Interviewer: The target is a tetratricopeptide repeat protein from Cyanophyceae: AIKINPNYSDAYYNWGNARSTLGDKKGAIEDYSQAIKINPNYSDAYYNWGNARSTLGDKKGAIEDFQKAADLYKKQGKTADYTDAINRVKKLQ

The starting binder is an antibody Fv: VH: EVQLQQSGAELVRPGALVKLSCKASGFTFTNYNMHWVKQRPEQGLELIGWIRPNFGFIIYDPKFQDKASITADTSSNTAYLQLSSLTSEDTAVYYCARERYAALDYWGQGTTLTVSS VL: DIKMTQSPSSMSASLGESVTITCKASRDVYSLLSWYQQKPWKSPKTLIYYASYLEDGVPSRFSGSGSGQDYSLTISSLESDDTATYYCLQSHTLILTFGSGTKLELK

Backbone model:
């Protein structure tokens, strides 16, 4: 396995949030995917990835992203975030 | 206009070291992942590794970890691929490519490296 | 760690026909899948990104589809200019993985 500085994943995540706020959802998807490559357990990156894909009309992809975020939130003990992610999945189904 | 201009063809002997270059223009070089891709004659495409110049973050495919060294010079907008301990297996065309929207959206013209005695 | 299985390895088809090339990933790549065309002695050219988005300047007879592990490139109304080798690329992992290529020739 490759060992990587986790600060790089936060940098990509933050840049994704900035691009999403500016309306560049395709760019945000790229940045969140980079964060996830570096840190596969980055639950918030999956969640915001789901938001971006939902906004672009990719319902199936968004469900997949929110479900992954939910699984990670549950493992991390983040019950409120878990519940929110599951509700996002239910609304898209 | 986006351009990736690669250095010229190289003919080298086994055991030598070579450094290939890829000069970028027409975009903000430091903000894109830059990839190096190997293609042996009549073979497919192989990812060697990539660099994010503004962070200096570098990733290698494990099979190239002891063969390749990727660097970038942000003052000249140039990415480099250094290959060491060359053998006939290193004879290939080497491409640099920019990543955008999780795809390699622009490619250099390629540099032919020939390793022969 | 993702393996890409691209099919077929080669094919022949007539002008005006439709062809479909497939790529199967060893696990979910979350639609981070792109398609490339490479003509002899030339650099690859991007056709499709994010599985189904057409790159600017690419003719609409090219289309991509799929999700999860299974992706397809369809070329409708084949033209002589479509003679090339086609590759898929997954970009879900730190090390991007190309499919093995599909050589398309016209009859």
């Amino acid at each position: 396995a490759i060992k990587i500085n986790p600060n790089y994943s936060d940098a990509y995540y933050n840049w994704g949030n900035a691009r999403s706020t500016l309306g560049d959802k395709k760019g945000a998807i790229e940045d969140y995917s980079q964060a996830i490559k570096i840190n596969p357990n980055y639950s918030d990156a999956y969640y915001n990835w789901g938001n971006a894909r939902s906004t672009l009309g990719d319902k199936k992809g968004a469900i997949e992203d929110f479900q992954k975020a939910a699984d990670l939130y549950k493992k991390q003990g983040k019950t409120a975030d878990y519940t929110d992610a599951i509700n996002r999945v239910k609304k898209l189904q | 206009e986006v351009q990736l201009q690669q250095s010229g063809a190289e003919l080298v002997r086994p055991g030598a070291l070579v450094k290939l270059s890829c000069k970028a223009s027409g975009f903000t070089f430091t903000n894109y992942n830059m990839h190096w891709v190997k293609q042996r004659p009549e073979q497919g495409l192989e990812l060697i590794g990539w660099i994010r110049p503004n962070f200096g973050f570098i990733i290698y495919d494990p099979k190239f970890q002891d063969k390749a060294s990727i660097t970038a010079d942000t003052s000249s907008n140039t990415a480099y691929l250094q290959l060491s301990s060359l053998t006939s297996e290193d004879t290939a065309v080497y491409y640099c490519a920019r990543e955008r929207y999780a795809a390699l959206d622009y490619w250099g013209q390629g540099t032919t490296l020939t390793v022969s005695s | 760690d993702i393996k890409m299985t691209q099919s077929p390895s080669s094919m022949s088809a007539s002008l005006g026909e439709s062809v479909t090339i497939t790529c199967k990933a060893s696990r979910d790549v979350y639609s981070l899948l792109s398609w490339y065309q490479q003509k002899p002695w030339k650099s690859p050219k991007t056709l499709i990104y994010y599985a189904s988005y057409l790159e600017d300047g690419v003719p609409s007879r090219f289309s991509g589809s799929g999700s999860g592990q299974d992706y397809s490139l369809t070329i409708s109304s084949l033209e002589s200019d479509d003679t090339a080798t086609y590759y898929c690329l997954q970009s879900h992992t730190l090390i991007l993985t190309f499919g093995s290529g599909t050589k398309l020739e016209l009859k």

Where do they meet?

Designer: On a mostly helical surface. All structures and outcomes here are computed, and none has been measured. H: and L: mark the antibody's heavy and light chains, each numbered sequentially; target residues have no prefix.

Heavy-chain CDR2 covers I2, I4, Y8, A11, Y12 and I38, while the heavy CDR3 backbone hydrogen-bonds to E30. Tyrosines from both chains surround K26, and the light chain also reaches K37, W49 and R53. Each step is compared with the best design so far, the reference.

Interviewer: What happens with H:N33Q, H:R52H and L:Y30S?

Designer: Computed binding goes up, and this becomes the reference. H:Q33 keeps the hydrogen bond to Y12 but drops the one to Q34. H:H52 still rests against Y12, without the arginine's hydrogen bond. L:S30 retains W49 and a backbone bond to R53, giving up Y46 and E64. These losses don't explain the gain, and no single swap can take credit.

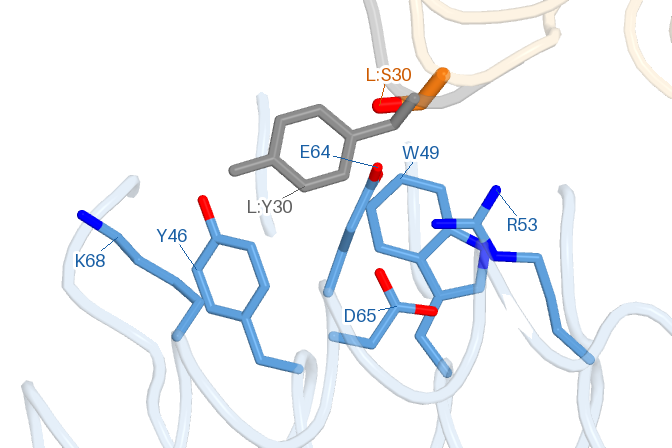
L:Y30S near Y46, W49, R53 and E64, with the old side chain gray, the new one orange and target residues blue. In every panel, a dashed line is a polar contact in that particular model; a bond that most other predictions lack is treated as absent in the text.

Interviewer: And H:Q33F?

Designer: The predicted effect is strongly negative. Glutamine hydrogen-bonds to Y12, whereas the variant cannot be placed reliably. Phenylalanine lacks the amide and is bulkier, either of which could matter here.

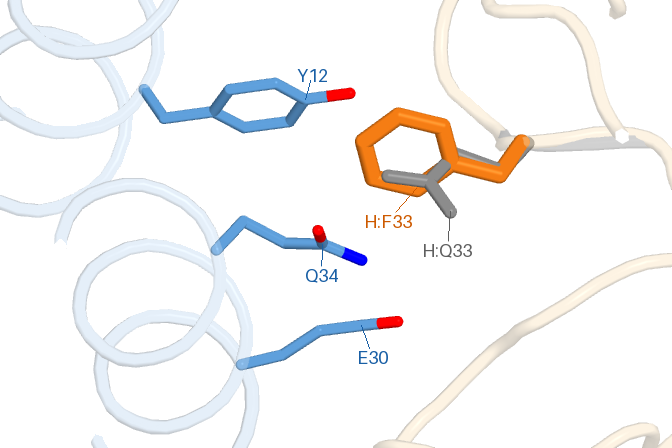
H:Q33F overlaid on the reference pose, beside Y12, E30 and Q34.

Interviewer: What if H:Q33F comes with H:Y101Q and L:S30Y?

Designer: Computed binding goes down sharply, leaving no trustworthy pose. The step removes both the amide that bonds to Y12 and the ring lying against K26 and G27. Restoring the starting tyrosine near W49 does not rescue the combination.

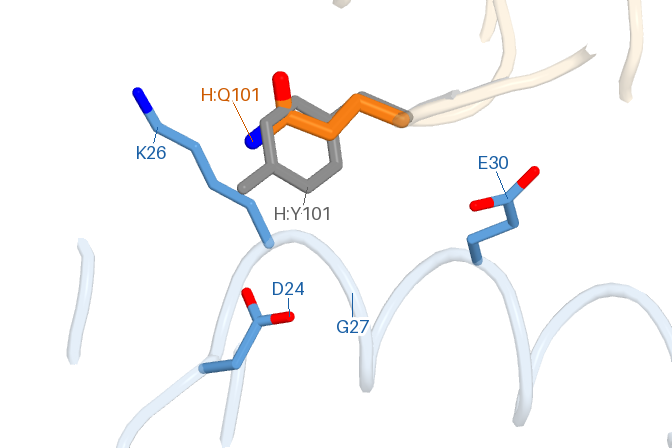
H:Y101Q superimposed on the reference pose, near D24, K26, G27 and E30.

Interviewer: How does H:F57L fare?

Designer: It is computed to be favorable and is carried into the new reference. Phenylalanine touches Y8, Y12 and I38; leucine touches only Y8. However, H:F55 regains Y8 and H:I59 regains I4, contacts lost in the first step, although L:S67 loses its hydrogen bond to K60. The smaller hydrophobic side chain may let its neighbors settle onto this nonpolar patch.

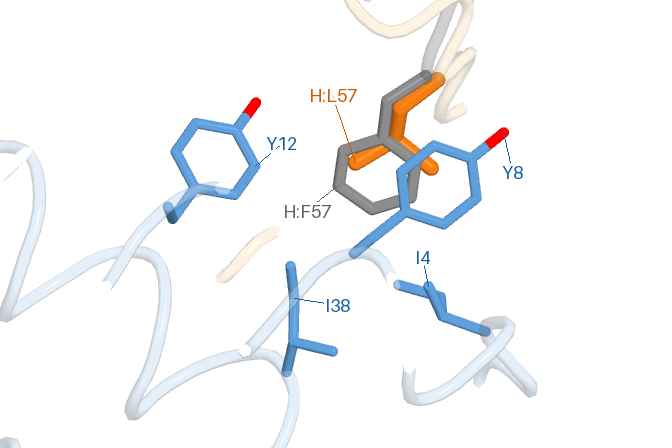
H:F57L among I4, Y8, Y12 and I38.

Interviewer: What about H:R100H?

Designer: The predicted effect is negative, so arginine stays. Both side chains only graze E30, and the contacts don't explain the difference.

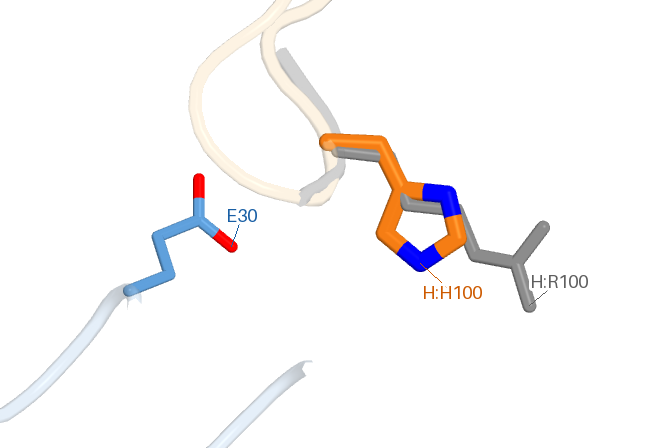
H:R100H beside E30.

Interviewer: Take H:Y101F, L:Y53R and L:L94P together.

Designer: They are computed to be very unfavorable, with no dependable pose. In the reference, both tyrosines lie against K26, and L:L94 meets I2, I4 and K37. Arginine might repel K26, and proline might distort light CDR3, but the effects cannot be separated.

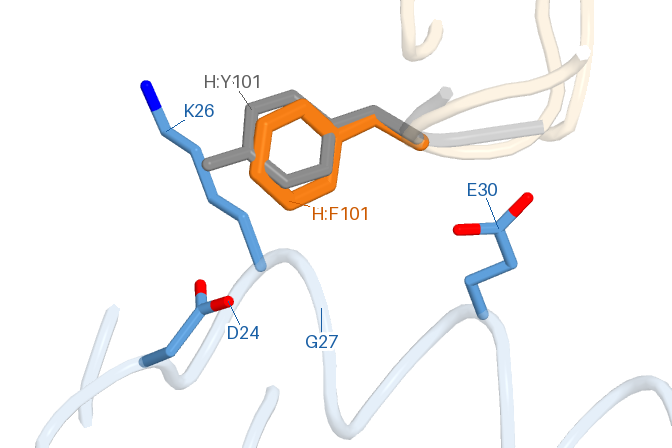
H:Y101F laid onto the reference pose, with D24, K26, G27 and E30.

Interviewer: What does the framework swap L:Y49E do?

Designer: Computed binding falls steeply. The tyrosine both hydrogen-bonds to K26 and lies against it. Glutamate forms a salt bridge instead, but neighboring L:Y50 loses its packing and hydrogen bond with K26, and L:S30 leaves W49. Lysine has a long hydrocarbon stem, and enclosing it with rings seems to matter more here than pairing its charge.

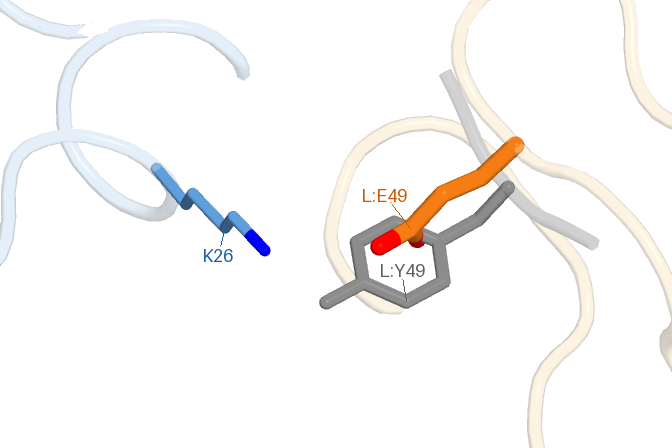
L:Y49E next to K26.

Interviewer: And L:D28Y, L:Y49F and L:L94I?

Designer: This step is computed to be unfavorable. L:Y28 replaces a like-charge approach to E64 with a hydrogen bond and packing, and L:I94 keeps the leucine's partners. L:F49 still touches K26 but cannot hydrogen-bond to it. The missing hydroxyl is a plausible cost, though it is not isolated.

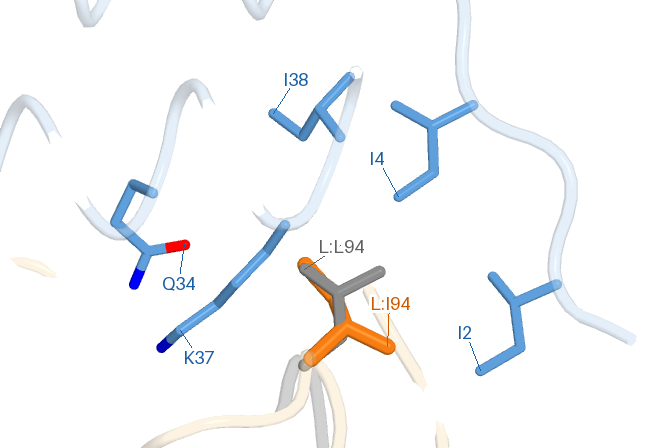
L:L94I with I2, I4, Q34, K37 and I38.

Interviewer: How about H:Y101E alone?

Designer: Its predicted effect is strongly negative, and the complex becomes uncertain. Tyrosine covers K26 and G27 while its backbone bonds to E30. Glutamate removes that broad surface and would put a negative charge near D24 and E30, which probably outweighs any attraction to K26.

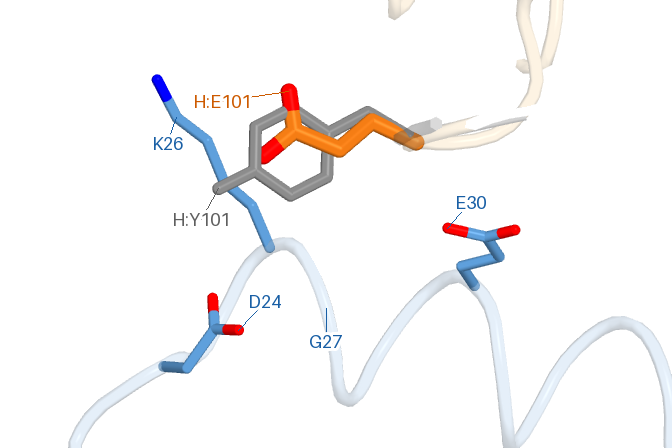
H:Y101E near D24, K26, G27 and E30.

Interviewer: What comes of L:S91D, L:H92Y and L:L94Y?

Designer: Computed binding goes down a long way. L:D91 keeps the backbone bond to K37 and adds a salt bridge, L:Y92 stays peripheral like the histidine, and L:Y94 trades I2 for I38. The heavy chain gains hydrogen bonds to Q34, but H:A102 loses its backbone bond to E30, H:N31 leaves W15 and H:W50 leaves Q34. The swaps may shift how the whole antibody sits.

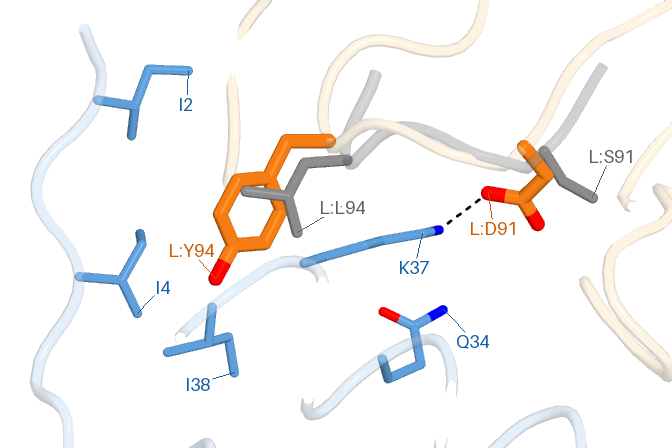
L:L94Y and L:S91D facing I2, I4, Q34, K37 and I38.

Interviewer: Consider H:L57G, H:I59L and H:A102N.

Designer: The predicted effect is negative. H:N102 retains the backbone bond to E30, packs against it and adds a hydrogen bond to S33. Meanwhile, H:G57 hardly reaches Y8, H:L59 loses I4, and H:N31 loses W15. Thinner cover over the nonpolar patch may cost more than the polar addition returns.

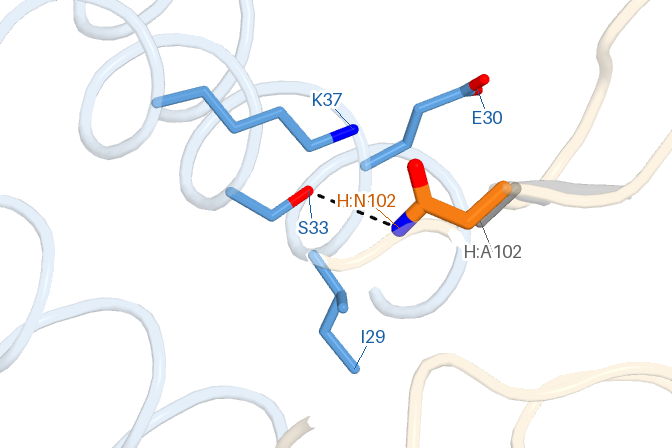
H:A102N beside I29, E30, S33 and K37.

Interviewer: What about H:L57Y, L:Y49R and L:S91D?

Designer: Together they are computed to be highly unfavorable. The reference residues contact Y8, K26 and K37 respectively, but the variant has no reliable placement to compare. Arginine beside K26 and renewed bulk near Y8 are both possible causes.

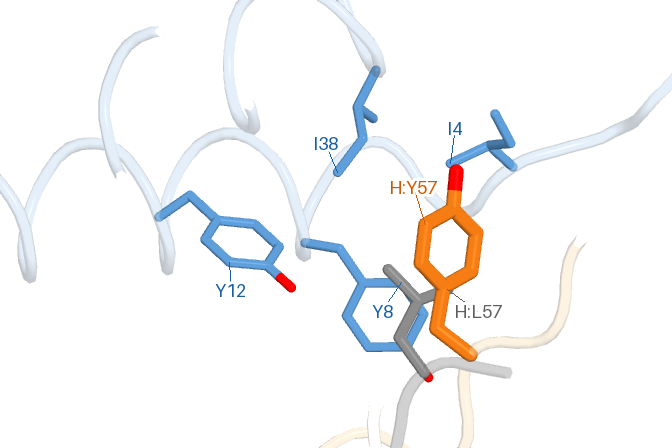
H:L57Y with I4, Y8, Y12 and I38.

Interviewer: And H:N31W, H:H52I and L:Y50E?

Designer: Computed binding drops heavily, and no convincing pose emerges. The original heavy-chain residues touch W15 and Y12. L:Y50 lies against K26 and I29 and hydrogen-bonds to the K26 backbone and to E30. Glutamate could sacrifice that fit and repel E30, though the other swaps may contribute.

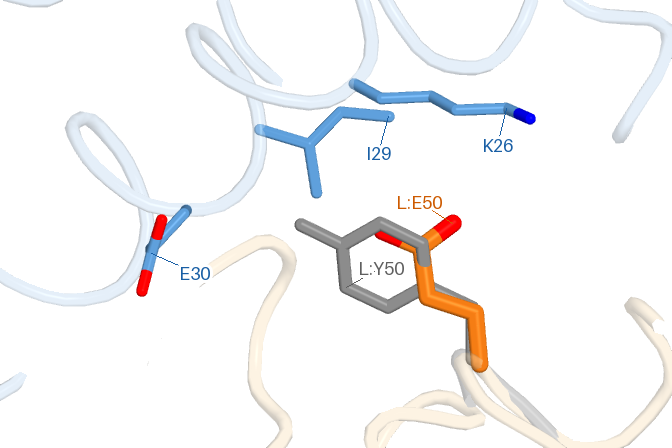
L:Y50E overlaid on the reference pose, near K26, I29 and E30.

Interviewer: How do H:Y101W, L:Y50W and L:Y53I do?

Designer: The predicted effect is very negative. H:W101 keeps K26 and the backbone bond to E30 but loses G27. L:W50 meets I29 and L56 without the tyrosine's hydrogen bonds, and L:I53 has no lasting contact. L:Y49 also stops packing against K26. Despite new heavy-chain bonds to Q34, these hydrophobic replacements seem a poor substitute for the tyrosine cluster.

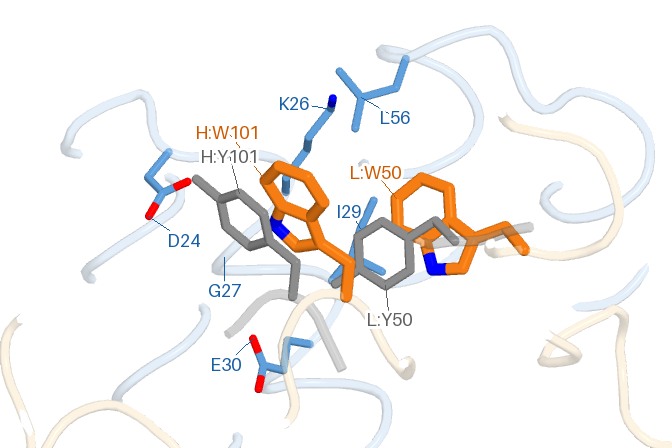
H:Y101W and L:Y50W around K26, G27, I29, E30 and L56.

Interviewer: What happens with H:L57K, H:E99Q and L:Y53K?

Designer: Computed binding goes down greatly, and the pose is unresolved. H:E99Q removes a like charge near E30, but lysines replace the leucine on Y8 and the tyrosine on K26. Those charges may suit neither site, so the value of H:E99Q alone remains unknown.

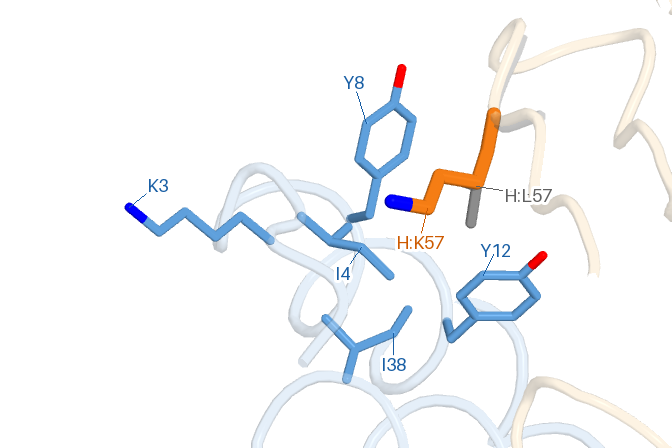
H:L57K placed on the reference pose, with K3, I4, Y8, Y12 and I38.

Interviewer: Which design comes out best overall?

Designer: The one carrying H:N33Q, H:R52H, H:F57L and L:Y30S, with predicted binding far better than the start: VH: EVQLQQSGAELVRPGALVKLSCKASGFTFTNYQMHWVKQRPEQGLELIGWIHPNFGLIIYDPKFQDKASITADTSSNTAYLQLSSLTSEDTAVYYCARERYAALDYWGQGTTLTVSS VL: DIKMTQSPSSMSASLGESVTITCKASRDVSSLLSWYQQKPWKSPKTLIYYASYLEDGVPSRFSGSGSGQDYSLTISSLESDDTATYYCLQSHTLILTFGSGTKLELK

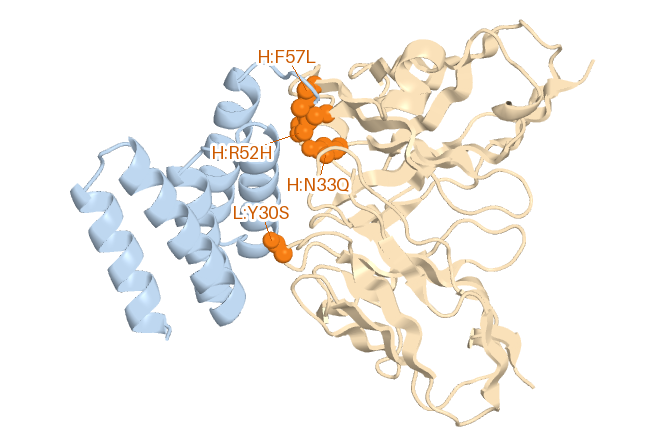
The final complex, with the target pale blue, the binder pale orange and side chains that differ from the start as orange spheres.

Interviewer: So what does this target want from a binder?

Designer: The predictions favor tyrosines around K26: H:Y101, L:Y49, L:Y50 and L:Y53. Single swaps support the first two; evidence for the others comes from combinations. On the nonpolar patch, they favor leucine over phenylalanine at H:57, alongside hydrophobic H:F55, H:I59 and L:L94. Near Y12, they favor a hydrogen-bonding amide at H:33, with H:H52 beside it. The best design also keeps H:R100 and the backbone bonds from H:Y101 and H:A102 to E30, L:S91 to K37 and L:S30 to R53.

They disfavor glutamate at L:49 or H:101, phenylalanine at H:33, and combinations that dismantle the tyrosine cluster. An added salt bridge or hydrogen bond is not enough to raise predicted binding in the variants that also lose established packing.